# Reading mutations at a nanobody interface with a BlaI/MecI/CopY regulator

The target is a BlaI/MecI/CopY family transcriptional regulator from Iamiaceae, possibly a single domain of the full protein.

Target sequence: MAERRPTGTLERAVLECVWAAPDGATPGDVRAALGEDLAYTTVMTILRRLWQKDLLTREKRGRAHLYRAKVSEAEFAASGMHRALSTATDGPAALSRFVGGLSEEDERALRQILEELDG

The binding site is largely helical, with neighboring loops and strands, and mixes charged and nonpolar side chains. The binder is a 119-residue nanobody that initially meets it through the CDR2 and CDR3 loops and part of the framework.

Starting nanobody: QVKLEESGGGLVQAGRSLRLSCAASEHTDGYASIGWFRQAPGKERESVAVIFLYIPKISYADSVKGRFTISRDNAKKTLYLQMNSLKPEDTAVYYCAAFSEEDIFSDSWGQGTQVTVSS

This is the structural model for those sequences.
């Protein structure tokens, strides 16, 4: 059923599994969610790397570790947005394009956030 | 990739302080996080203190909280770890590392500096 994922997208998929599990996820839980054609050791290696990058916490649970997100999905998304702006050659142009592409819902949210910062 | 070089390690008595420095060959603005990690003999490498560059978050290991302080000097391209009230349990090789969000397999690590705390 599940096809092989491109390199890099598997790490993101593993992270998303942990974000979806507020009580934590073991390598077995992640494997069950993503497809059991994945090797258990592959999932375990990715979880360890995410933990080493301080994106996850872990605790022993029997013979495996239980992983929890240390950085929320919203924090991770915001981090990427800030980094993209800070590394753009023309930051103001990049920001203008980003704002111009917002949905009505996101534009409204942005206006409210900016208003709160003024106050 | 940025090159990272640690300094400031050595032999120190318990209760004393050390300050580690990590010189970066270029600005780390393109990275998602930068931090200090340590590996004691026979143990896995663990995070000690991490600055998430685009999130208002600094993370410390529970074992060092209140004793260690991470800081940056962007003008000098240098990361610091102030280690106060050192304990023999803090004995380890300390590494500086910078992590990319886009390619979580693409990490930059220093060579490490030994810290030995005698009782």
């Amino acid at each position: 059923m599940a096809e092989r994922r491109p390199t890099g997208t598997l790490e993101r998929a593993v992270l998303e599994c942990v974000w979806a599990a507020p009580d934590g996820a073991t390598p077995g839980d992640v494997r069950a969610a993503l497809g059991e054609d994945l090797a258990y050791t592959t999932v375990m290696t990715i979880l360890r790397r995410l933990w080493q990058k301080d994106l996850l916490t872990r605790e022993k649970r029997g013979r495996a570790h239980l992983y929890r997100a240390k950085v929320s999905e919203a924090e991770f998304a915001a981090s990427g947005m800030h980094r993209a702006l800070s590394t753009a050659t023309d930051g103001p142009a990049a920001l203008s394009r980003f704002v111009g592409g917002l949905s009505e819902e996101d534009e409204r949210a942005l206006r409210q956030i900016l208003e709160e910062l003024d106050g | 990739q940025v090159k990272l070089e640690e300094s400031g390690g050595g032999l120190v008595q318990a209760g004393r302080s050390l300050r580690l420095s990590c010189a970066a060959s270029e600005h780390t603005d393109g990275y998602a996080s930068i931090g200090w990690f340590r590996q004691a003999p026979g143990k896995e490498r663990e995070s000690v203190a991490v600055i998430f560059l685009y999130i208002p978050k600094i993370s410390y290991a529970d074992s060092v909280k209140g004793r260690f302080t991470i800081s940056r000097d962007n003008a000098k391209k240098t990361l610091y770890l102030q280690m106060n009230s050192l304990k023999p349990e803090d004995t380890a090789v300390y590494y500086c590392a910078a992590f990319s969000e886009e390619d979580i397999f693409s990490d930059s690590w220093g060579q490490g500096t030994q810290v030995t705390v005698s009782s």

Numbering runs sequentially along each chain, rather than by an antibody scheme. All structures and outcomes here are computed predictions, untested by experiment. Each mutant is built from, and compared with, the best design so far, called the working design.

## K57Y + I104H

Problem: Compare K57Y + I104H with the working design: which is predicted to bind more tightly?

Solution: The working design. Its CDR2 Lys57 forms a salt bridge with target Glu75 and hydrogen-bonds to the backbone of target Lys70, while CDR3 Ile104 rests against target Glu11 and Lys53. The mutant has no reliable modelled pose. Tyrosine cannot supply lysine's charge, a plausible cost, but either mutation could be responsible.

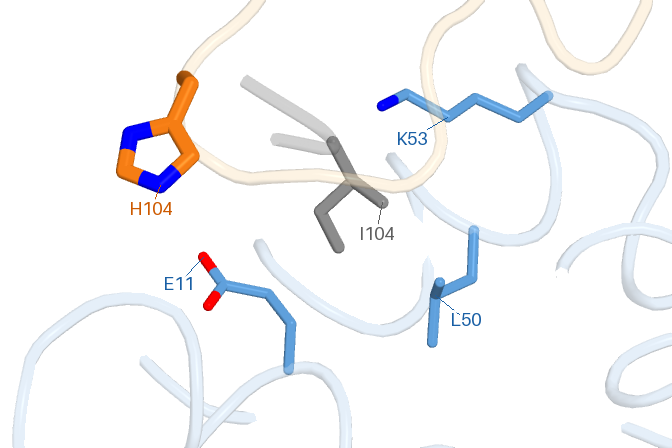
I104H overlaid on the earlier pose near Glu11, Leu50 and Lys53, with the old side chain gray, the new one orange and target residues blue. In every panel, a dashed line is a polar contact in that particular model; the text goes by what most predictions agree on, which may be fewer bonds.

## I55V + S59T

Problem: Is the CDR2 mutant I55V + S59T predicted to bind more strongly?

Solution: No, it appears to bind more weakly. Binder Ile55 lies against target Glu75 and Ser79, and binder Ser59 hydrogen-bonds to target Asp54 and Lys70. The mutant's placement is uncertain. Valine may reach too little, or threonine's extra methyl may crowd its neighbors; the pair cannot distinguish these possibilities.

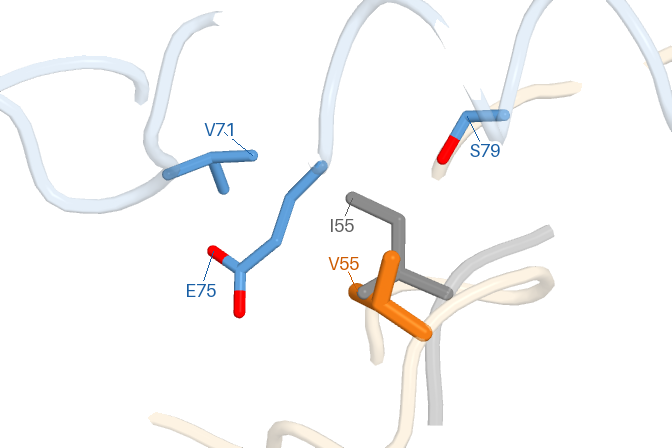
I55V beside target Val71, Glu75 and Ser79.

## E102D

Problem: Predict the consequence of E102D, in CDR3, for target engagement.

Solution: Probably no change. Binder Glu102 both leans on target Arg83 and forms a salt bridge with it. The shorter aspartate gives up the packing but keeps the bridge, suggesting that charge matters more than length here. Glu102 stays.

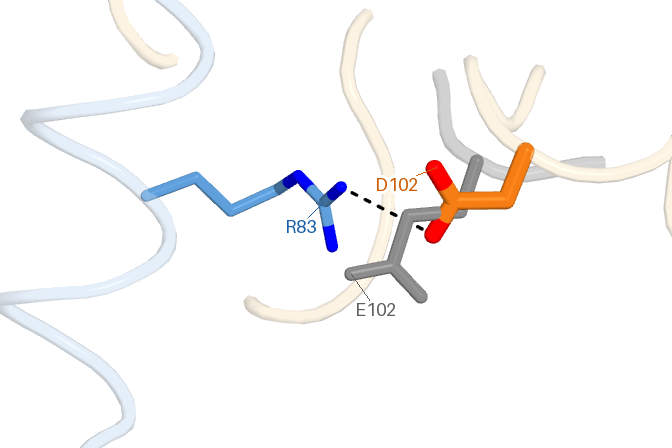
E102D beside target Arg83.

## S100N

Problem: Is any binding benefit expected from S100N, in CDR3?

Solution: No predicted benefit, and no harm. Binder Ser100 only grazes target Lys53, whereas Asn100 makes a backbone hydrogen bond to it. Such a bond need not depend on asparagine's side chain, and the working design keeps serine.

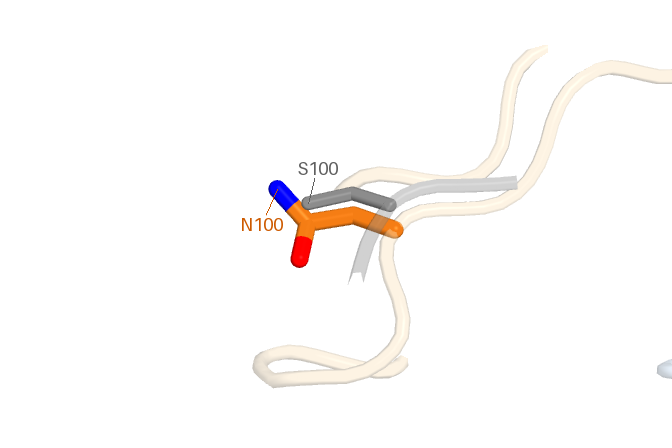
S100N, with no target residue near enough to draw.

## E101W

Problem: True or false: E101W, in CDR3, would boost predicted affinity.

Solution: True, predicted affinity goes up. Binder Glu101 touches target Phe76 alone, while tryptophan spreads across target Leu55, Val71, Phe76 and Ser79. This mostly nonpolar patch likely suits a broad aromatic ring better than a carboxylate, which is costly to withdraw from water. Trp101 joins the working design.

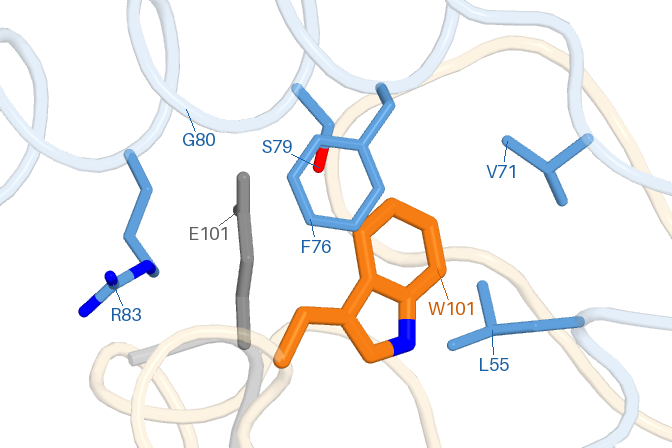
E101W among target Leu55, Val71, Phe76, Ser79, Gly80 and Arg83.

## F105L

Problem: If I introduce F105L in CDR3, does predicted binding go down?

Solution: No, it holds steady. In the working design, Phe105 sits against target Thr7 and Glu11; leucine merely brushes target Arg49 and Lys53. The ring's contacts therefore seem dispensable, but with no gain the mutation is set aside.

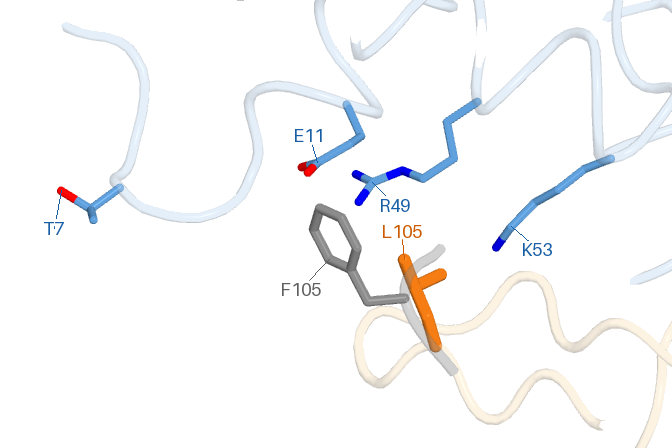
F105L near target Thr7, Glu11, Arg49 and Lys53.

## S100L

Problem: Compare S100L with the working design: which is predicted to bind more tightly?

Solution: Neither; they look equivalent. Leucine trades serine's glancing contact with target Lys53 for packing against target Arg83. Since both asparagine and leucine are tolerated, this CDR3 position appears undemanding. Ser100 remains.

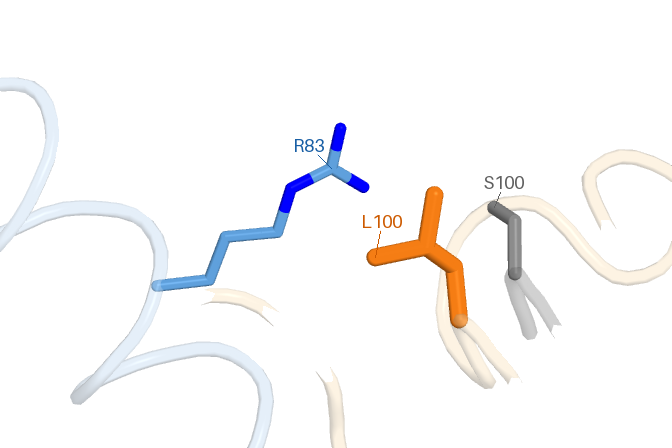
S100L beside target Arg83.

## F105I

Problem: Is F105I predicted to bind the target more strongly?

Solution: No, it appears comparable. Isoleucine loses phenylalanine's contacts with target Thr7 and Glu11 and finds no stable replacement. Elsewhere, binder Phe99 gains contact with target Gln52, while binder Phe52 and Ser59 lose theirs with target Asp54. These shifts bring no net advantage, so Phe105 stays.

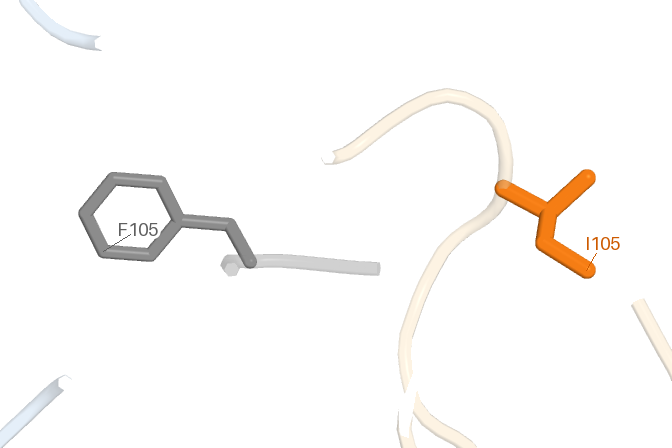
F105I, with the earlier binder overlaid on the new pose and no target residue near enough to draw.

## A32D + F52Y

Problem: Predict the consequence of A32D + F52Y for target engagement.

Solution: Probably much stronger engagement. In CDR1, Ala32 scarcely reaches target Ser79, whereas aspartate forms a salt bridge with target Arg83. In CDR2, Tyr52 keeps phenylalanine's contact with target Val71 but not with Asp54. Binder Ile55 also gains packing against target Ala78, although binder Tyr54 loses a hydrogen bond to target Ser86.

The new charge pair is an appealing explanation, but this mutant cannot divide the credit. Both mutations enter the working design.

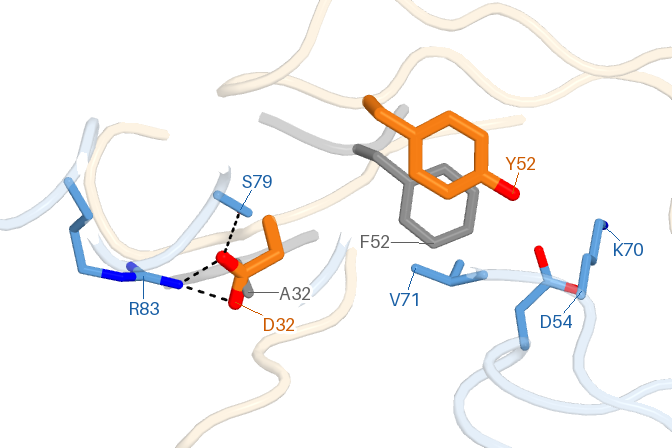
A32D + F52Y with target Asp54, Lys70, Val71, Ser79 and Arg83.

## F105L with Asp32 and Tyr52 present

Problem: Is any binding benefit expected from F105L in this background?

Solution: Yes, a predicted benefit. Neither phenylalanine nor leucine now holds a lasting target contact, so direct contacts do not explain it. Nearby, binder Glu102 gains packing against target Phe76, and binder Asp103 forms a salt bridge with target Lys53 while approaching the like-charged target Glu11. Leucine may let CDR3 settle differently. It is carried forward, showing that a previously neutral mutation can matter in a new background.

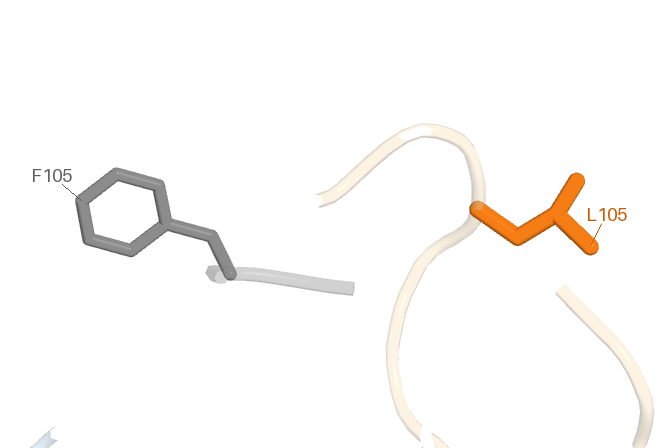
F105L, with the earlier binder overlaid on the new pose and no target residue close enough to show.

## W101S

Problem: True or false: W101S would boost predicted affinity.

Solution: False; predicted affinity falls sharply. Serine retains contact with target Phe76 but loses tryptophan's reach to Leu55, Val71 and Ser79. Framework contacts also rearrange, with binder Phe37 leaving target Asp54. A small polar side chain probably leaves the nonpolar patch poorly covered. Trp101 stays.

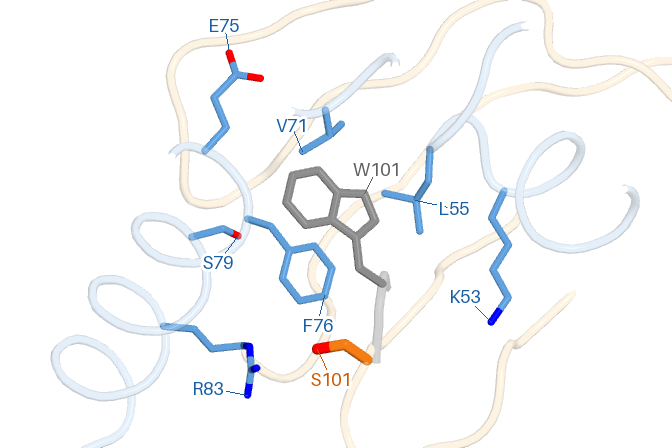
W101S among target Lys53, Leu55, Val71, Glu75, Phe76, Ser79 and Arg83.

## S100D + W101V

Problem: If I introduce S100D + W101V, does predicted binding go down?

Solution: Yes, it drops steeply. Binder Asp100 forms a salt bridge with target Arg83 in place of serine's backbone hydrogen bond to target Lys53. Val101 reaches target Leu55 and Phe76 but misses Val71 and Ser79, and the pose shifts. Given W101S, losing tryptophan is the likelier cause, though aspartate's own effect is unresolved. Neither mutation is kept.

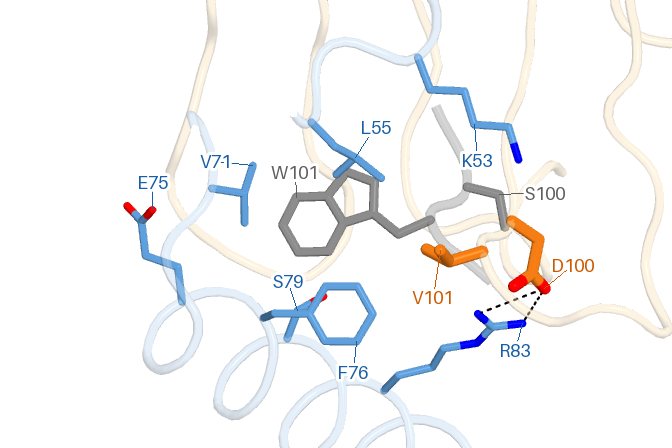
S100D + W101V among target Lys53, Leu55, Val71, Glu75, Phe76, Ser79 and Arg83.

## W101L

Problem: Compare W101L with the working design: which is predicted to bind more tightly?

Solution: The working design. Leucine touches target Leu55 and Phe76 but, unlike tryptophan, falls short of Val71 and Ser79. The penalty is milder than with serine, suggesting that nonpolar bulk helps and that covering the whole patch helps more.

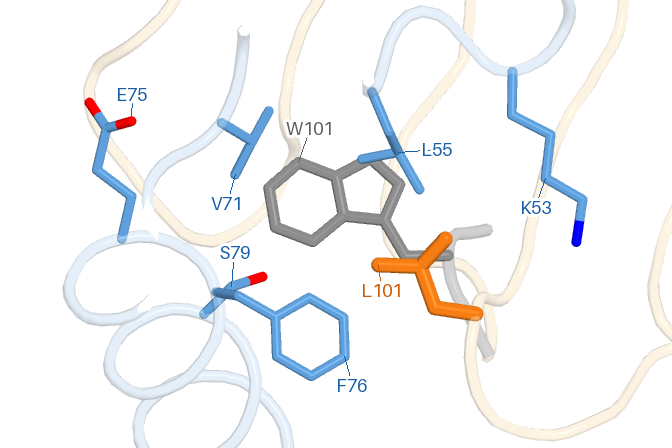
W101L among target Lys53, Leu55, Val71, Glu75, Phe76 and Ser79.

## D32E

Problem: Is D32E predicted to bind the target more strongly?

Solution: No, it appears comparable. In the working design, Asp32 hydrogen-bonds to target Ser79 as well as pairing with target Arg83. Glutamate keeps only the salt bridge, so the hydrogen bond seems expendable. Asp32 remains.

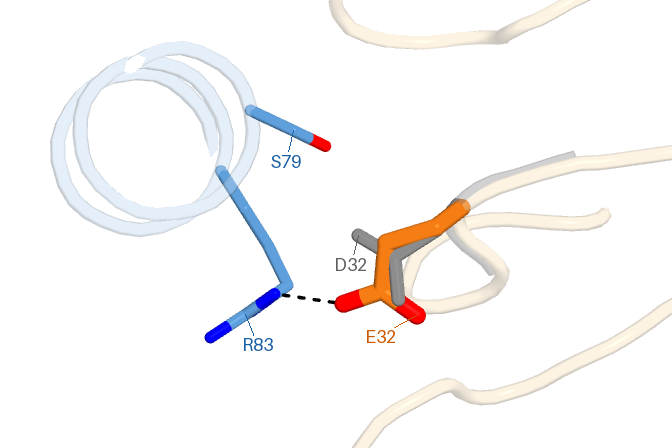
D32E beside target Ser79 and Arg83.

## D32S

Problem: Predict the consequence of D32S for target engagement.

Solution: Probably weaker engagement. Serine maintains neither the bond to target Ser79 nor the bridge to target Arg83, and framework contacts shift. Together with D32E, this points to negative charge as the useful feature and supports a contribution from A32D to the earlier gain. Aspartate is retained.

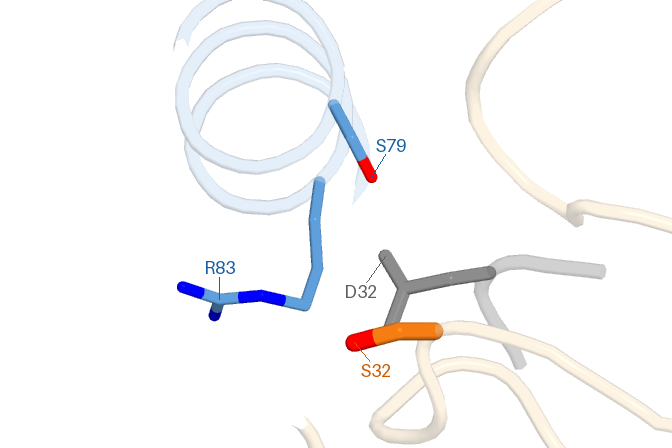
D32S beside target Ser79 and Arg83.

## Y52W

Problem: Is any binding benefit expected from Y52W?

Solution: None; it is a predicted liability. Tryptophan keeps tyrosine's contact with target Val71 and adds target Lys70. However, binder Asp32 loses its bond to target Ser79, and framework residues Phe37 and Glu44 lose packing against target Asp54 and Trp51, respectively. Despite some new contacts elsewhere, the larger ring may disturb how the nanobody seats. Tyr52 stays.

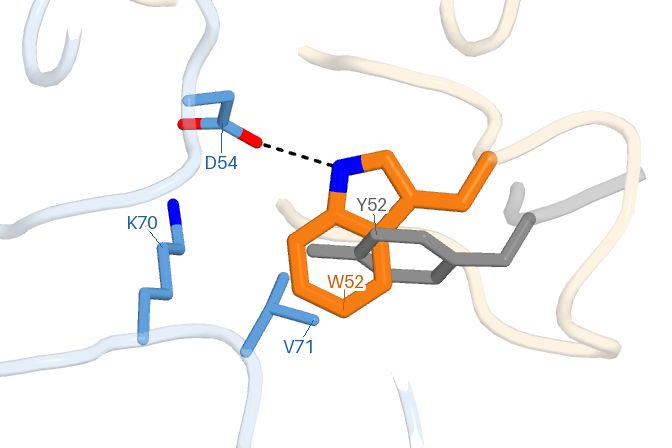
Y52W near target Asp54, Lys70 and Val71.

## The resulting design

The best design overall carries A32D + F52Y + E101W + F105L. It is predicted to bind far better than the starting nanobody, and its interface is modelled with confidence.

Final nanobody: QVKLEESGGGLVQAGRSLRLSCAASEHTDGYDSIGWFRQAPGKERESVAVIYLYIPKISYADSVKGRFTISRDNAKKTLYLQMNSLKPEDTAVYYCAAFSWEDILSDSWGQGTQVTVSS

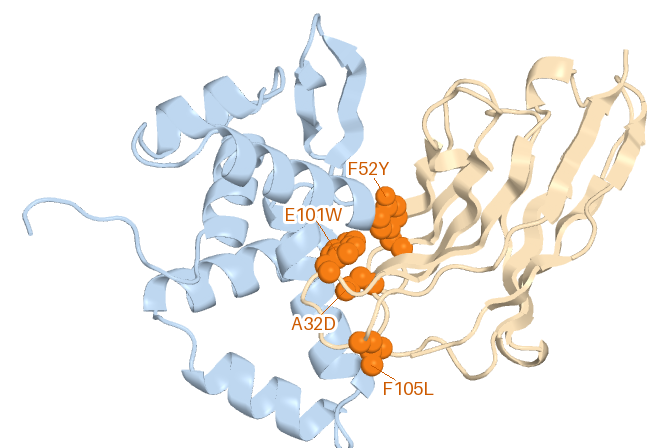
The final complex, with the target pale blue, the binder pale orange and the mutated side chains as orange spheres.

## What this target wants from a binder

The predictions favor a large aromatic side chain at binder position 101, with tryptophan covering target Leu55, Val71, Phe76 and Ser79. They also favor negative charge facing target Arg83: aspartate and glutamate perform alike at binder position 32, as they do at 102 in the starting background.

In CDR2, tyrosine at 52 is preferred to tryptophan beside target Val71, though its advantage over phenylalanine is not isolated. Binder Tyr54 lies along the target helix from Ser79 to Ser86, while Ile55 and Lys57 meet target Glu75. Binder Asp103 and Asp107 complement target Lys53. These residues support the modelled interface, but none is tested alone.

Position 100 tolerates serine, asparagine or leucine in the backgrounds tried. Leucine is favored over phenylalanine at 105 once Asp32 and Tyr52 are present, probably through an indirect effect.

The predictions argue against shrinking Trp101, removing the charge at 32, enlarging Tyr52, or introducing either K57Y + I104H or I55V + S59T.